The starting design was an antibody Fv modelled against the ferredoxin subunit of the naphthalene 1,2-dioxygenase system from Pseudomonadota.

Target: MVWIKVASAQELSNDEAKTVDVAGYGVALYRIDDEFFATDSMCTHATALLSEGYVEDGCVECPLHQGRFDIRTGKAMCAPVTVDLRTHAVKREGDHIYVLSPAGK

Starting design: VH: QVQLQQSGPRLVRPSQTLSLTCAISGDSISNLFVAWSWIRQSPSRGLEWLGRTLPPYQGANDYAVSVKSRITVNPDTSRNQFTLQLNSVTPEDTALYYCARESLKKKDHGFHYWGQGTLVTVSS VL: QSALTQPASVSGSPGQSITISCTGTSSDVGDYGYISWYQQHPDKAPKVLLYDVSKRPSGVSSRFSGSKSGNTASLTISGLQAEDQADYHCSSEADDGQYVFGGGTKLTVL

Numbering runs sequentially along each chain, and binder residues are marked VH or VL. VH L32 lay against target T19, D21 and G26, and VH F33 against target T19 and L49. Target T47 formed hydrogen bonds with VH R52 and VL E93 and also touched VH L104. Other VL residues met target H45, L64 and H65.

All structures and outcomes were computed rather than measured, with each effect judged by comparing predicted interfaces. Each variant was built on the best design so far, called the working design.

## Variant 1

The variant with Y to N at VL position 34 and A to I at VL position 94 was predicted to bind about as well as the starting design. The smaller asparagine still reached target L64, while isoleucine found no steady partner. VL Y32 lost its backbone hydrogen bond to target H65 at no evident net cost. Neither substitution was kept.

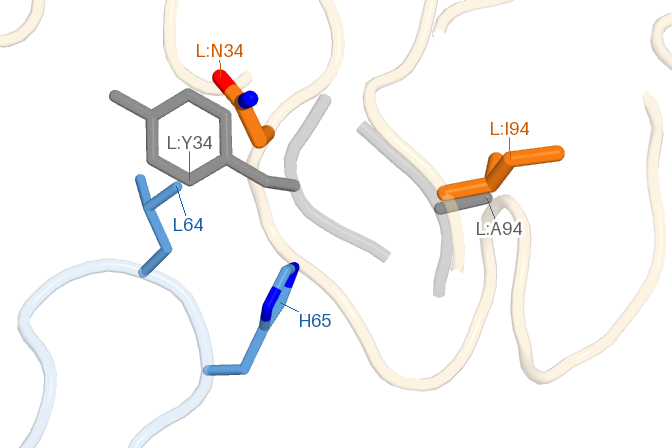
VL Y34N and A94I near target L64 and H65, with old side chains gray, new ones orange and target residues blue. In every panel, a dashed line is a polar contact in that particular model; a bond that most other predictions lack is treated as absent in the text.

## Variant 2

This variant carried L to G at VH position 32 and F to W at VH position 33; predicted affinity decreased sharply. No reliable pose emerged. Glycine removed the side chain that had covered target T19, D21 and G26, and tryptophan may have crowded the surface beside it, but the effects could not be separated. Both were discarded.

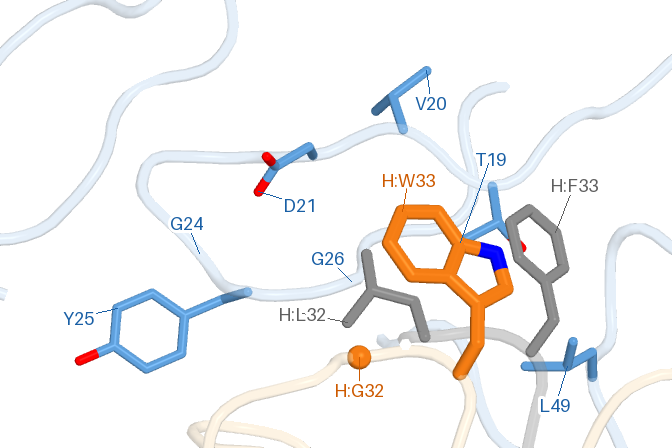
VH L32G and F33W with target T19, D21, G26 and L49.

## Variant 3

With F to H at VH position 33 and Y to V at VH position 57, modelled affinity fell, so the working design stood. Histidine preserved the contacts with target T19 and L49. Valine rested on target G26 and D40, whereas tyrosine had only grazed target Y25. These contacts did not explain the decline.

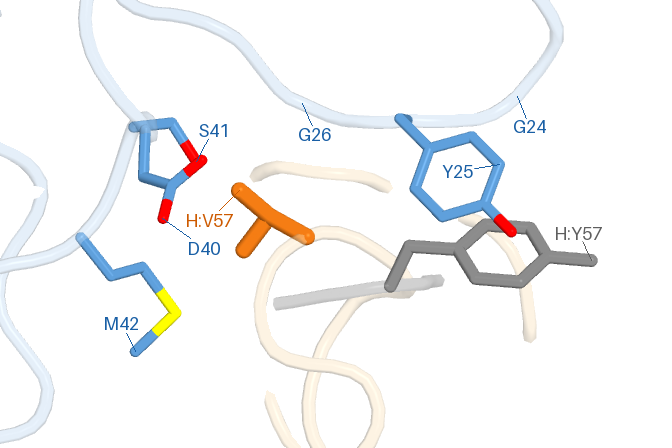
VH Y57V near target Y25, G26 and D40.

## Variant 4

Placing L to Q at VH position 32 and Q to P at VH position 58 in the working design appeared highly unfavorable to predicted binding. The binder could no longer be placed with confidence. Polar glutamine may have been a poor replacement for leucine's packing. VH Q58 had no steady contact to lose, though proline could have constrained its loop. The pair was dropped.

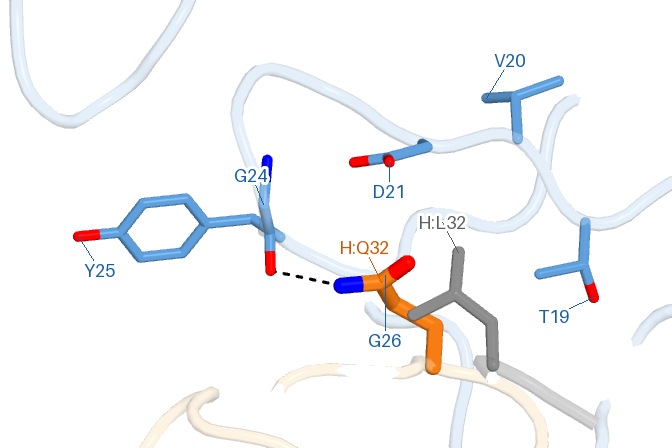
VH L32Q beside target T19, D21 and G26.

## Variant 5

In terms of predicted binding, the VH combination of L to R at position 32, F to Y at 33, R to A at 52 and K to T at 106 was a large step backward and was not kept. The pose became uncertain. Alanine could not supply arginine's side-chain hydrogen bond to target T47, but the residues facing target T19 and E52 had changed too, leaving no single culprit.

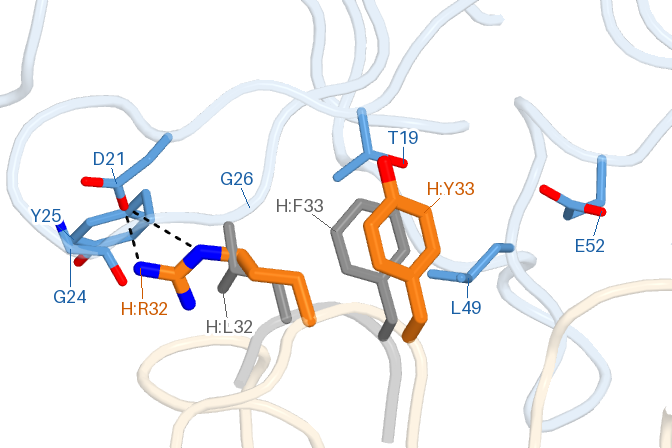
VH L32R and F33Y with target T19, D21, G26 and L49.

## Variant 6

The variant with L to G at VH position 32 and Y to F at VL position 32 was expected to leave the binder far less able to bind. It gave no dependable pose and was set aside. The VL substitution removed only a hydroxyl from a residue that had bonded to target H65 through its backbone. Loss of the leucine's packing therefore seemed the likelier cause, although it was not tested alone.

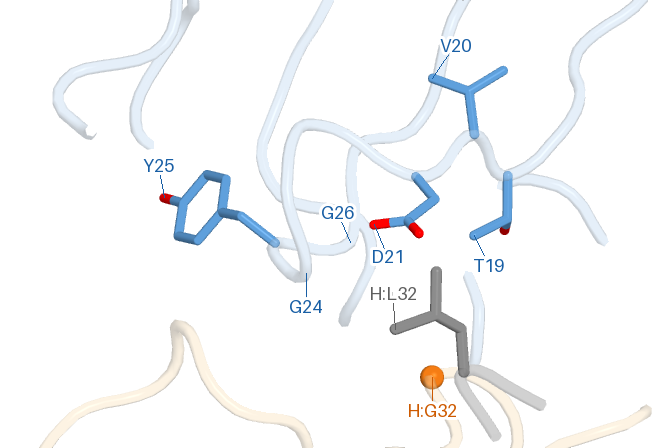
VH L32G near target T19, D21 and G26.

## Variant 7

Here the binder carried Y to F at VH position 57 and D to G at VL position 96; computed affinity increased. Phenylalanine settled against target G24 and Y25, where tyrosine had made only glancing contact. VL position 96 still just brushed target H45. At target T47, VH D62 gained a hydrogen bond while VL E93 lost its bonding. Closer ring packing or removal of the aspartate's charge may have helped. This became the working design.

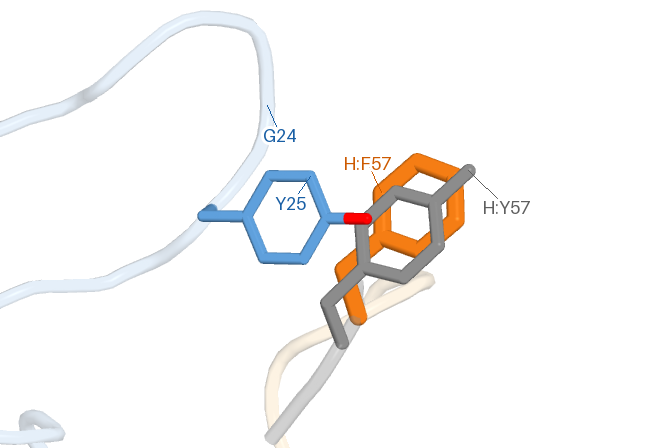
VH Y57F beside target G24 and Y25.

## Variant 8

With Q to Y at VH position 58 and D to L at VL position 95, predicted affinity dropped. Glutamine had come to rest on target M42, which the bulkier tyrosine only skimmed. Leucine lay against target H65 and P80 in place of the aspartate's partner, target H45. Either lost contact could have mattered, and neither substitution was retained.

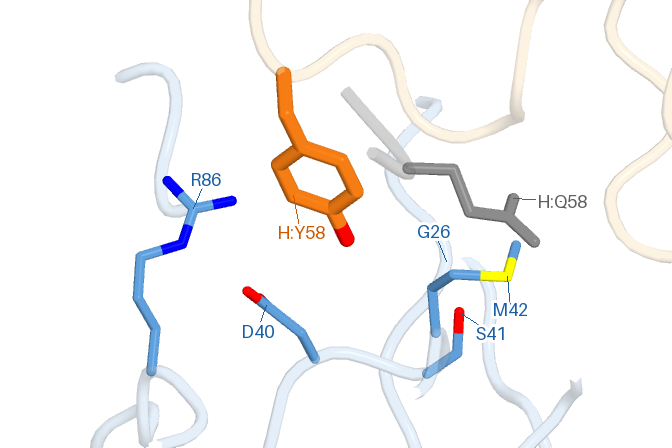
VH Q58Y near target G26, S41, M42 and R86, with the old binder laid onto the new pose.

## Variant 9

Together, R to S at VH position 52, L to V at VH 54, L to N at VH 104 and G to R at VL 96 seemed strongly unfavorable to modelled binding. The pose shifted. The shortened VH residues 52 and 54 had no stable contacts, and VH N104 lacked the leucine's contact with target L49. VL R96 spread along target T44 to T47, apparently without making up the losses. The working design was unchanged.

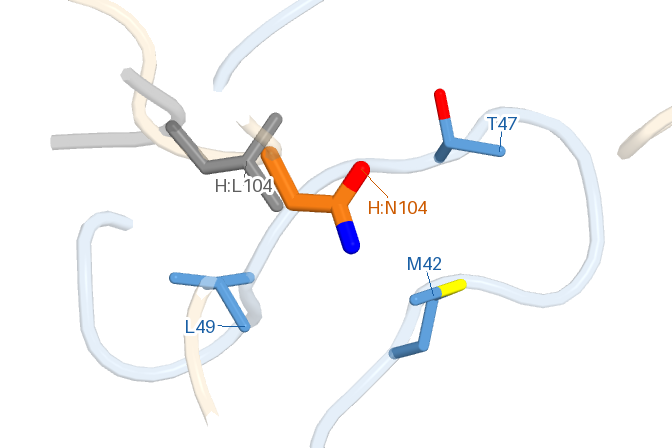
VH L104N with target M42, T47 and L49.

## Variant 10

For predicted binding, combining P to G at VH position 56, F to Y at VH 57, Y to L at VL 34 and G to R at VL 97 was an improvement. VH G56 made a backbone-to-backbone hydrogen bond with target G26, where proline had scarcely met the target. The ring at VH 57 moved from target G24 and Y25 onto G26, M42 and L49.

VL L34 maintained the contact with target L64. VL R97 lay along target H45 and A46, which glycine had hardly reached, and bonded to the backbone of target C43. Either loop's new contacts could have contributed, and all four substitutions were carried forward.

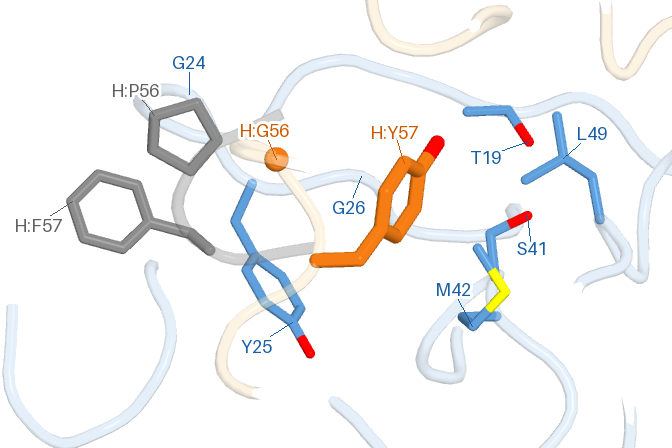
VH F57Y and P56G near target G24, Y25, G26, M42 and L49.

## Variant 11

The variant with G to P at VH position 56 and Q to P at VH position 58 was predicted to bind less well and was rejected. The backbone bond to target G26 survived, and the prolines touched target M42 and Y25. Between them, however, VH Y57 lost target G26 and L49. Rigid neighbors may have kept the ring out of its earlier seat.

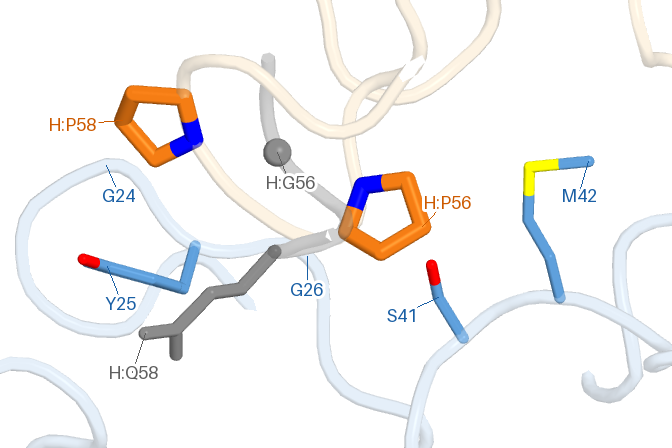
VH G56P and Q58P near target Y25, G26 and M42, with the old binder laid onto the new pose.

## Variant 12

This variant introduced Y to A at VL position 32 and R to V at VL position 97; expected affinity decreased. Alanine still touched target H65. Valine sat against target A46 and T47, but its nonpolar side chain could not replace arginine's bond to the target C43 backbone. VH D62 also lost its bond to target T47. Weaker polar anchoring was a plausible cause, and the pair was not kept.

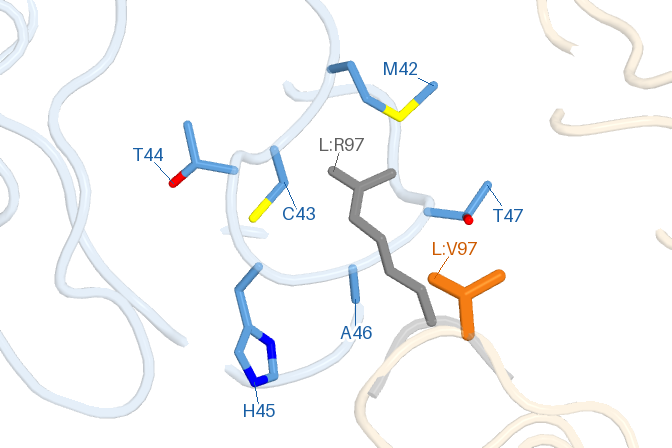
VL R97V beside target C43, H45, A46 and T47.

## Variant 13

With F to L at VH position 33 and D to E at VL position 95, computed affinity rose. Leucine kept the contact with target T19, and glutamate bonded to target H45 as aspartate had. The visible gain lay nearby, where VL R97 added hydrogen bonds to target T47 and the backbone of target T44. The substitutions may have let that arginine settle more closely, and both entered the working design.

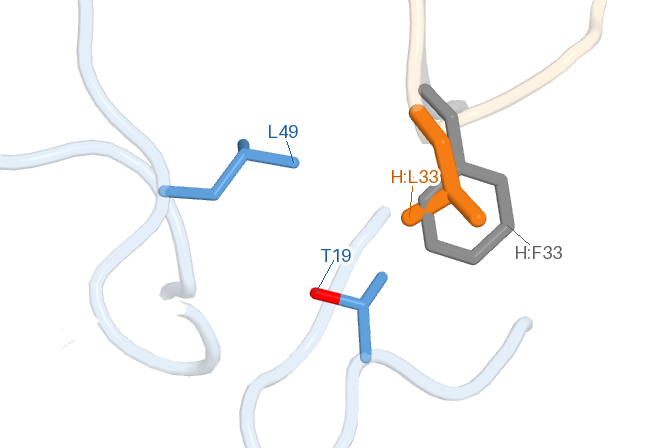
VH F33L with target T19 and L49.

## Variant 14

Introducing R to H at VH position 52, Y to G at VH 57, K to H at VH 106 and E to T at VL 95 appeared very unfavorable to predicted binding. The shorter VH H52 and VL T95 still touched target T47 and H45, respectively, but no longer hydrogen-bonded to them. Glycine gave up the ring's packing for a backbone bond to target R86, while VH H106 retained the backbone bond to target E52. The losses probably outweighed the new contacts, and the variant was discarded.

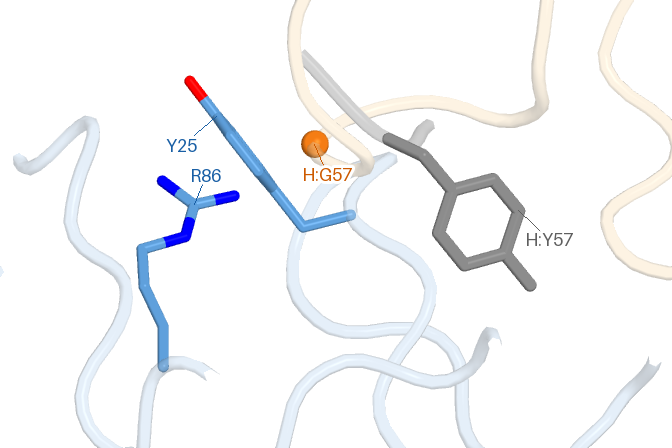
VH Y57G near target Y25 and R86, with the old binder laid onto the new pose.

## Variant 15

In terms of modelled binding, R to Y at VH position 52, G to F at VH 56, Y to F at VL 32 and R to K at VL 97 together marked a large step backward. VH Y52 still bonded to target T47, and VL F32 gained contacts, but VH F56 lost the backbone bond to target G26. Lysine kept the bond to target C43 and lost those to T44, A46 and T47, suggesting that positive charge alone could not replace arginine's broad guanidinium group. None was kept.

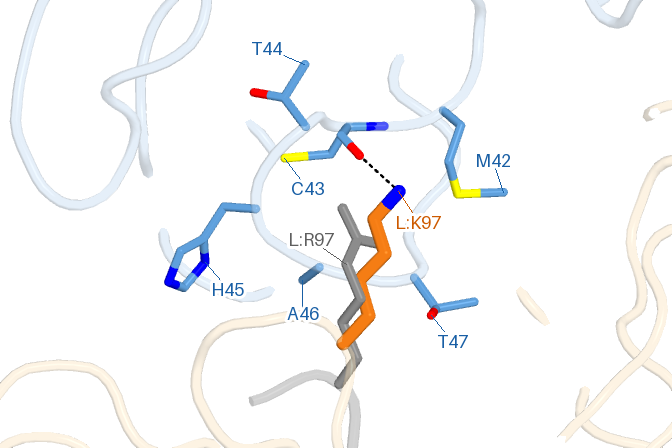
VL R97K beside target C43, T44, A46 and T47.

## What the predictions favored

Variant 13 was the best design overall, with predicted binding far better than at the start. It carried VH L33 and G56 and VL L34, E95, G96 and R97, while VH position 57 had returned to tyrosine.

Final design: VH: QVQLQQSGPRLVRPSQTLSLTCAISGDSISNLLVAWSWIRQSPSRGLEWLGRTLPGYQGANDYAVSVKSRITVNPDTSRNQFTLQLNSVTPEDTALYYCARESLKKKDHGFHYWGQGTLVTVSS VL: QSALTQPASVSGSPGQSITISCTGTSSDVGDYGLISWYQQHPDKAPKVLLYDVSKRPSGVSSRFSGSKSGNTASLTISGLQAEDQADYHCSSEAEGRQYVFGGGTKLTVL

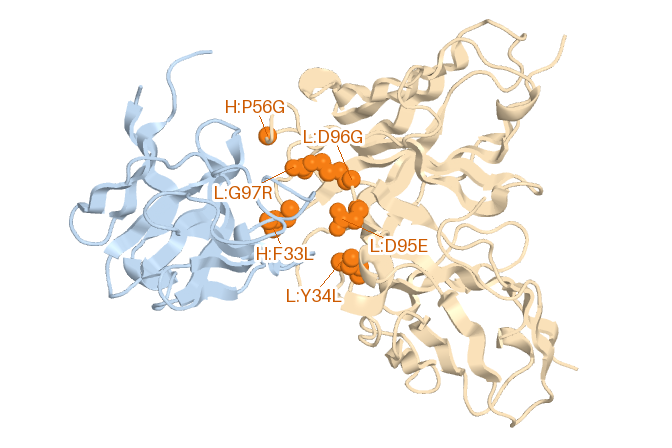
The final complex, with the target pale blue, the binder pale orange and side chains that differ from the start as orange spheres.

Because substitutions always came in groups, preferences at single positions remained inferences. Across target T19 to G26, M42 and L49, the predictions favored hydrophobic packing from leucines at VH 32, 33 and 104 and an aromatic ring at VH 57, next to glycine at VH 56. Along target C43 to T47, they favored hydrogen-bonding side chains: arginine at VH 52 and VL 97, aspartate at VH 62 and glutamate at VL 95. VL 34 was more permissive, reaching target L64 as tyrosine, asparagine or leucine.

The predictions disfavored combinations that replaced VH L32 or R52, removed the ring at VH 57, put proline at VH 58, or gave up the acid at VL 95 or the arginine at VL 97. New contacts elsewhere did not compensate in those variants.